A histidine in a loop of the copper chaperone CopZ marks the site studied here, which also takes in two cysteines, a methionine and a lysine. The binder is a 93-residue helical minibinder. All structures and binding effects described here are computed predictions, and none has been measured.

Target sequence: MKQLGTILLGIMLLMATGVQAQTKTEKISVSGNCGMCKKTIEKAAKTAGAKEAVWDIPTKELLVKYDAKKTSSNKIQNAVADAGYDTRDVKGRDAAYEKLHACCQYERTKTYTAVQQ

Starting binder: SHVLRRLRRRFEELFRDFLENYVPRNFRNYEDPDDLLFDVMDIVYARMKEIFSEFEDEIRRQGLLREAKRLFKDPEMDFFDRLEAKIEELENQ

Modelled complex:
């Protein structure tokens, strides 16, 4: 009885402390043109830990849902930028942009600060 | 222009070969159909660049480089849509 009660209490305590999810939902501006961009952007975001990632072609907005304890907006944006797509806070890698398919080479008009604070 | 029509014809022949032969033949080799989609797009784009290089001197001599660059973007975007539809067809049988 004492050993069984201790085990049950310890299991419940571990489960209670391990279930704190901090789900965040964010819309992040991401440059792009087409359905191929959409698949690439969403895949990069999901690989970076987004549980949901939907990039909307008309609005150029990436809707992401993620567990803030496992990933972040910055990690998601860096993964998308590594694929060559300009995001709200992170410039797409120039080399990756240059390798994008013609249909995906969006017009780059966004300016980023060269010096990070 | 005659050179741009020949280039467009060569692209369409490439697209049809992939949609009718390569994609159906390789569909079952991919666990994730999106991996097939990305692989095909990469291969076709590389082939489009090779085809373009055959016409590049004539395009430049005729002052058609800007128009020819559009010929990459619009046909490739159309091919992507056709490829997506083809893969979806194969998924649903």
């Amino acid at each position: 009885m004492k050993q069984l009660g201790t085990i049950l209490l310890g299991i419940m305590l571990l489960m209670a402390t391990g279930v704190q999810a901090q789900t965040k939902t964010e819309k992040i501006s991401v440059s792009g043109n087409c359905g191929m961009c959409k698949k690439t952007i969403e895949k990069a975001a999901k690989t970076a830990g987004a549980k949901e990632a939907v990039w909307d072609i008309p609005t150029k907005e990436l809707l992401v849902k993620y567990d803030a304890k496992k990933t972040s907006s910055n990690k998601i944006q860096n993964a998308v930028a590594d694929a060559g797509y300009d995001t709200r806070d992170v410039k797409g890698r120039d080399a990756a942009y240059e390798k994008l398919h013609a249909c995906c080479q969006y017009e780059r008009t966004k300016t980023y600060t060269a010096v990070q604070q | 222009s005659h050179v741009l029509r020949r280039l467009r014809r060569r692209f369409e022949e490439l697209f049809r070969d992939f949609l009718e032969n390569y994609v159906p033949r390789n569909f079952r080799n991919y666990e994730d159909p999106d991996d097939l989609l990305f692989d095909v797009m990469d291969i076709v784009y590389a082939r489009m660049k090779e085809i373009f290089s055959e016409f590049e001197d004539e395009i430049r001599r005729q002052g058609l480089l800007r128009e020819a660059k559009r010929l990459f973007k619009d046909p490739e975007m159309d091919f992507f849509d056709r490829l997506e539809a083809k893969i979806e067809e194969l998924e649903n049988q």

At the start, binder helices 2 and 3 meet two stretches of the target, one running from Cys34 to Lys43 and the other from His101 to Cys103.

## Round 1: Y45H/K73R

With Y45H/K73R, computed binding goes down, and the starting design remains the running best. In binder helix 2, Tyr45 rests against target His101 and hydrogen-bonds to the Ala102 backbone. His45 keeps only the His101 contact, perhaps for lack of reach. In helix 3, Arg73 touches target Ala102 and Cys103 as lysine does.

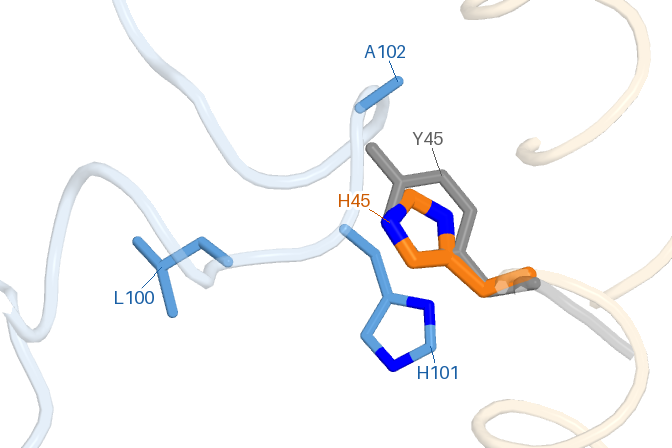
Y45H beside target Leu100, His101 and Ala102, with the old side chain gray, the new one orange and target residues blue. Only one of the repeated predictions is pictured each time, with dashes for its possible hydrogen bonds; the discussion ignores those that don't recur across predictions.

## Round 2: R25E/Y45E/R70Q

R25E/Y45E/R70Q makes the modelled interaction stronger and is carried forward. Binder Glu45 preserves the target His101 contact and Ala102 backbone bond, so an aromatic ring seems unnecessary. Binder Met41 gains contact with His101, while Glu76 trades its His101 contacts for packing against Ala102. Positions 25 and 70 lie off the interface, but may share the credit.

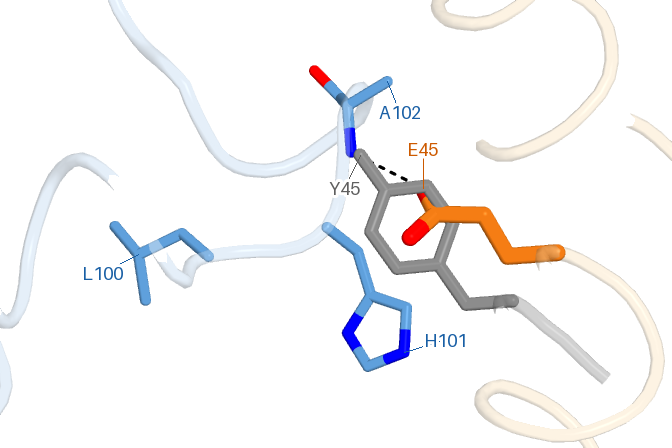
Y45E with target Leu100, His101 and Ala102.

## Round 3: S53K/R82M

Computed binding goes down with S53K/R82M, so both swaps are dropped. Neither position touches the target steadily, before or after. Binder Glu76 stops packing against target Ala102, and binder Met77 against Cys103, but the contacts do not show why.

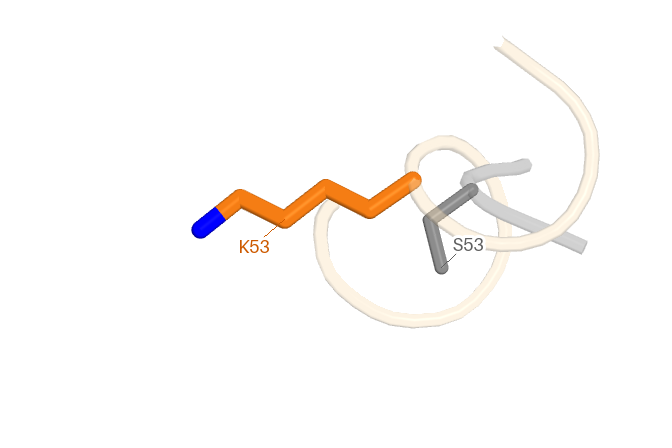
S53K, with no target residue near enough to draw.

## Round 4: E76V/D81N

After E76V/D81N, the modelled interaction gets much weaker, and the running best stands. Glu76, in binder helix 3, hydrogen-bonds to the backbone of target Ala102 and Cys103. Valine's nonpolar side chain cannot do this and only lies against Cys103. That loss is the likelier cause, since position 81 makes no lasting contact.

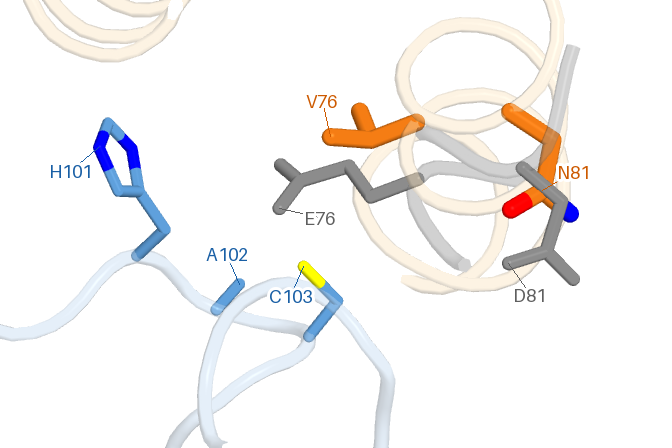
E76V/D81N with target His101, Ala102 and Cys103.

## Round 5: E45V/E84D

E45V/E84D sends computed binding sharply down and is discarded. No reliable bound arrangement is predicted, leaving only the old contacts as clues. Valine cannot reproduce binder Glu45's bond to the target Ala102 backbone, and aspartate may be too short for the salt bridge from binder Glu84 to target Lys39.

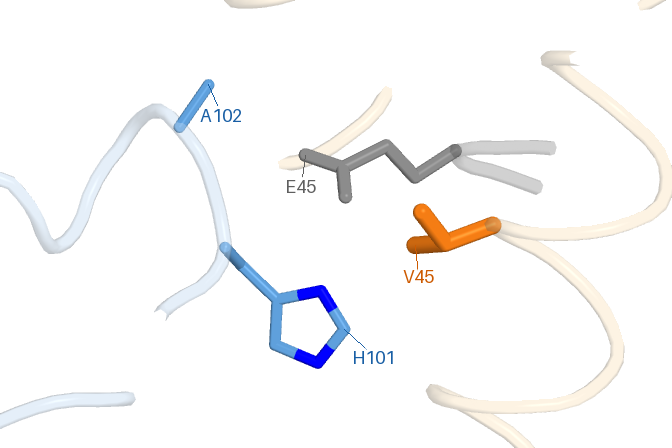
E45V near target His101 and Ala102.

## Round 6: M41N/E45N

With M41N/E45N, the modelled interaction gets far weaker, and neither swap is kept. The binder cannot be placed with confidence. In the running best, its Met41 lies against target Met36 and His101, a setting that probably disfavors a small polar amide. Asn45 is also shorter than the glutamate it replaces.

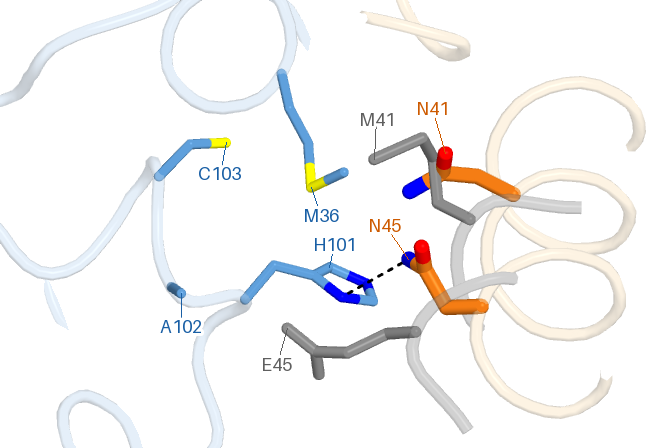
M41N/E45N with target Met36, His101, Ala102 and Cys103.

## Round 7: D34W/F80Y/E84Y

Computed binding goes down steeply with D34W/F80Y/E84Y, which is set aside. Binder Asp34 and Glu84 form salt bridges with target Lys39, while binder Phe80 covers Gly35, Met36 and Lys39. The variant has no dependable placement. Losing the negative charges around the lysine is a plausible cause, though the hydroxyl added at position 80 may contribute.

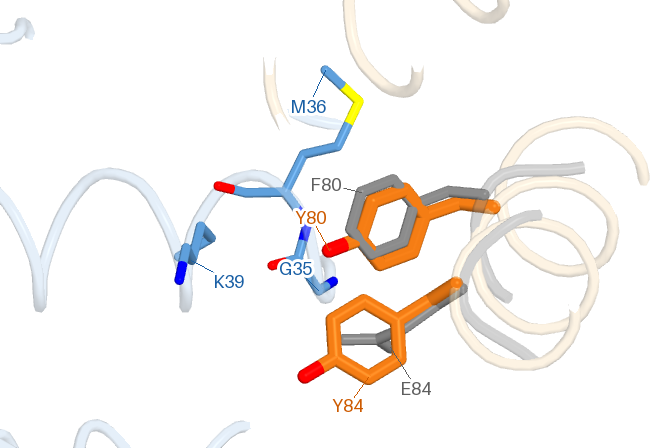
F80Y/E84Y with target Gly35, Met36 and Lys39.

## Round 8: M41L/D42N/E84W

M41L/D42N/E84W leaves computed binding about unchanged, and the running best stays. The binder sits differently, however. Its Leu41 moves from target Met36 and His101 to Val54, its Asn42 grazes Val54 instead of bonding to His101, and its Trp84 meets target Lys27 and Leu63 instead of Lys39. The result therefore says little about how these swaps suit the original site.

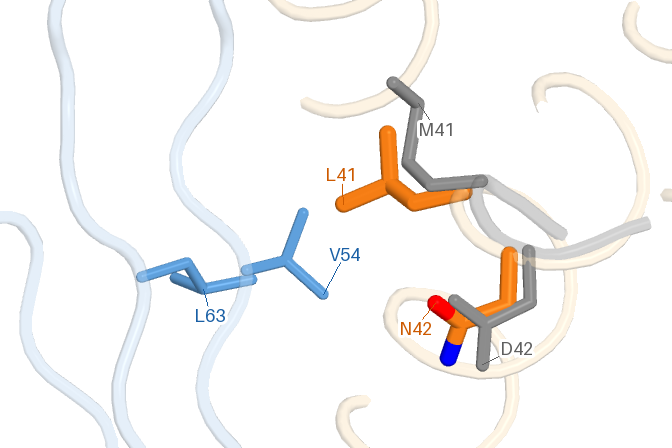
M41L/D42N near target Val54 and Leu63, with the old binder laid onto the new pose.

## Round 9: F27L/M77A

With F27L/M77A, computed binding goes up, and both swaps join the running best. Met77 in binder helix 3 lies against target Cys34 and Cys103, which Ala77 only brushes. Position 27, in helix 1, stays off the interface, and binder Glu76 loses packing against target Ala102. These contacts do not explain the gain.

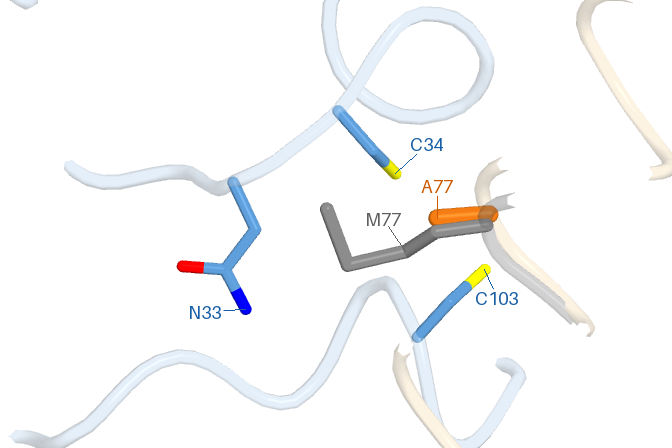
M77A with target Asn33, Cys34 and Cys103.

## Round 10: D42Y/E45N

The modelled interaction gets much weaker with D42Y/E45N, which is not retained. Binder Asp42 hydrogen-bonds to target His101, whereas Tyr42 hardly meets it. Binder Asn45 still touches His101 but lacks the Ala102 backbone bond. New contacts between binder Glu76 and His101 apparently cannot offset these losses from helix 2.

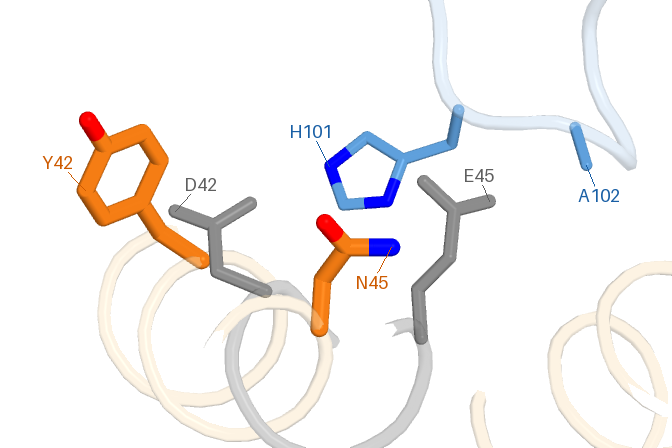
D42Y/E45N beside target His101 and Ala102.

## Round 11: D34E/D42Y/F72Y

D34E/D42Y/F72Y takes computed binding far down and is dropped. No trustworthy complex emerges. The replaced binder residues contact target Lys39, His101 and Ala102, respectively. Tyr42 again accompanies a large loss, suggesting that the bond to His101 matters, although neither round isolates that swap.

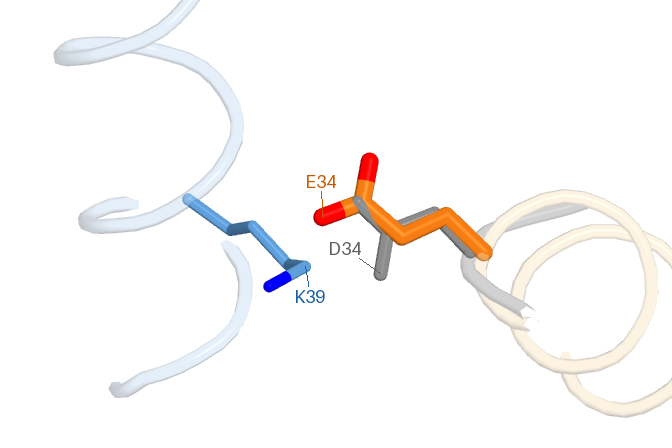
D34E near target Lys39, with the variant laid onto the earlier design's pose.

## Round 12: D34N/E45R/F72Y

Under D34N/E45R/F72Y, the modelled interaction gets far weaker, so the running best holds. Neutral binder Asn34 loses the salt bridge to target Lys39. Binder Arg45 stays against target His101 but bonds to the backbone of Lys99 instead of Ala102, consistent with exchanging a hydrogen-bond acceptor for a donor. Binder Tyr72 only skims Ala102, where phenylalanine packs.

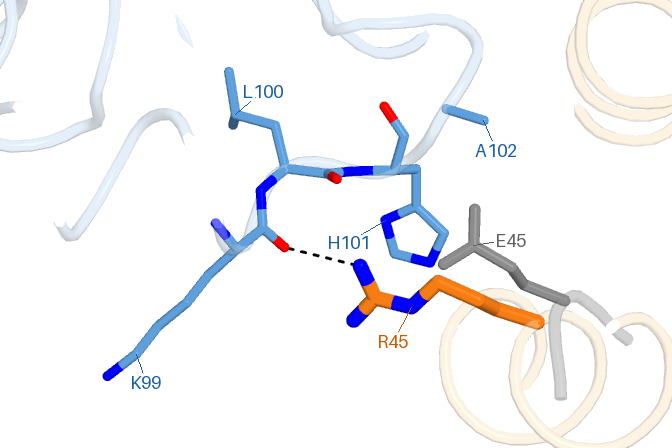
E45R with target Lys99, Leu100, His101 and Ala102.

## Round 13: L36F/P75L

Computed binding goes up with L36F/P75L, and the pair is carried forward. Neither binder position has lasting target contact before or after, though binder Glu76 now leans on target His101. Replacing proline may steady helix 3, and Phe36 may improve helix 2's packing within the binder, but both ideas are inferences.

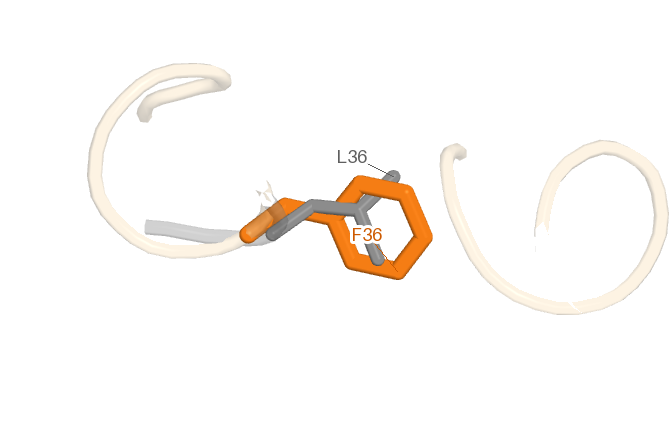
L36F, with no target residue close enough to show.

## Round 14: E45L/K73W

E45L/K73W makes the modelled interaction much weaker and is discarded. The variant's position on the target is uncertain. Leucine cannot supply binder Glu45's hydrogen bond to target Ala102. Bulky tryptophan may also fit poorly where binder Lys73 lies along target Ala102 and Cys103 and bonds to the Gln105 backbone.

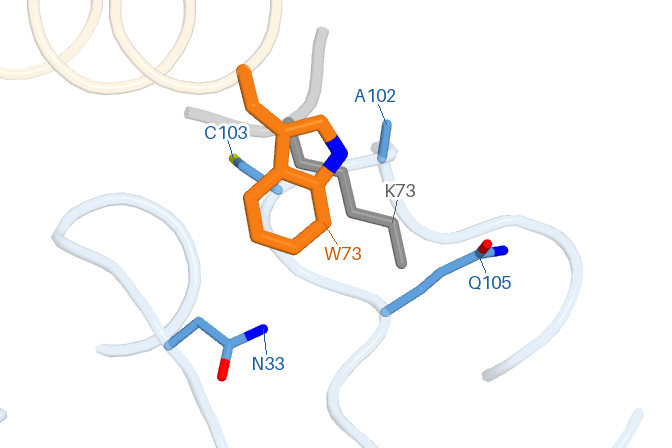
K73W with target Asn33, Ala102, Cys103 and Gln105.

## Round 15: E76D/F80L

With E76D/F80L, computed binding goes down sharply, and neither swap is kept. The shorter binder Asp76 retains the backbone bond to target Cys103 but loses that to Ala102. Binder Leu80 touches target Cys34 and Met36, giving up Gly35 and Lys39. Binder Lys73 also loses its packing. Preserving charge and hydrophobicity seems insufficient without the original reach and shape.

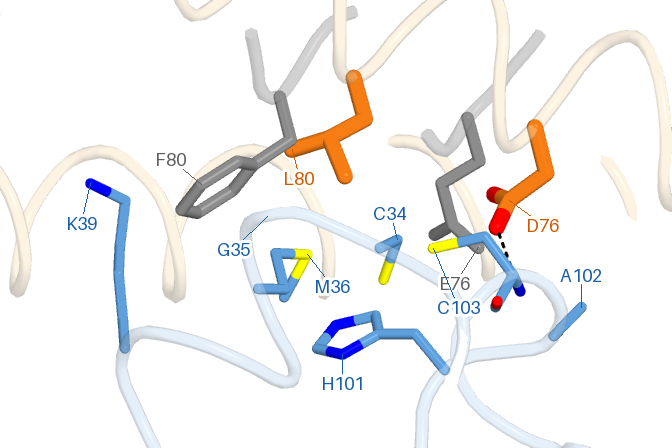
E76D/F80L with target Cys34 to Met36, Lys39 and His101 to Cys103.

## Round 16: R60E/E76H/F80D

The modelled interaction gets far weaker with R60E/E76H/F80D, which is set aside. Binder His76 keeps the target Cys103 backbone bond but loses that to Ala102. Binder Asp80 bonds to the backbone of target Gly35 and Met36 yet leaves Lys39, whose salt bridge with binder Glu84 also disappears. The new bonds apparently do not compensate. Position 60 remains off the interface.

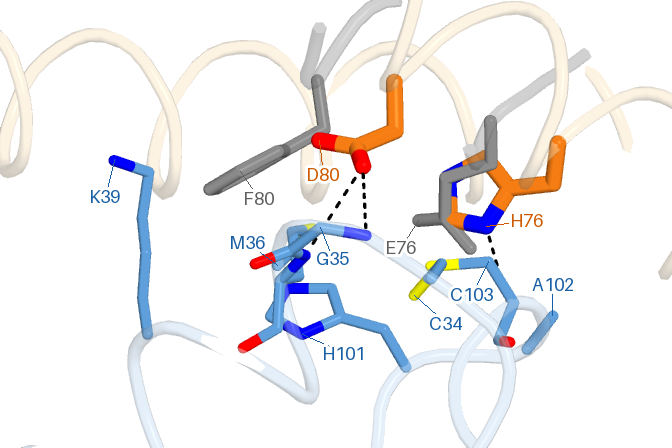
E76H/F80D with target Cys34 to Met36, Lys39 and His101 to Cys103.

## What the predictions favor

The best design comes from round 13 and carries R25E/F27L/L36F/Y45E/R70Q/P75L/M77A. Its predicted binding is far stronger than the starting design's, and its interface is modelled with confidence.

Final binder: SHVLRRLRRRFEELFRDFLENYVPENLRNYEDPDDFLFDVMDIVEARMKEIFSEFEDEIRRQGLLREAKQLFKDLEADFFDRLEAKIEELENQ

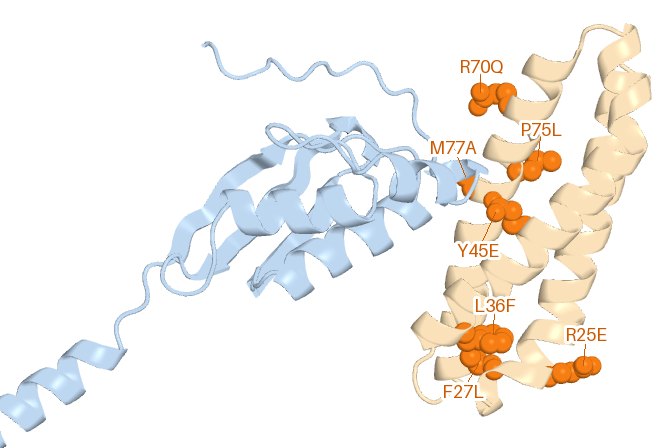
The final complex, with the target pale blue, the binder pale orange and side chains that differ from the start as orange spheres.

Because every round combines swaps, preferences at single positions are inferred. Around target His101 to Cys103, the predictions favor hydrogen-bond acceptors of suitable length: binder Glu45 and Glu76 for the backbone, and Asp42 for the histidine. Binder Phe72 and Lys73 pack alongside.

Around target Met36 and Lys39, they favor nonpolar packing from binder Leu37, Phe38, Met41 and Phe80, with acidic Asp34 and Glu84 pairing with the lysine. Alanine suffices at binder position 77, and swaps away from the interface can move computed binding either way.

The predictions argue against short, aliphatic or positive side chains at binder position 45, replacing Glu76, tyrosine at 42, shrinking Phe80, and removing the acids that face target Lys39.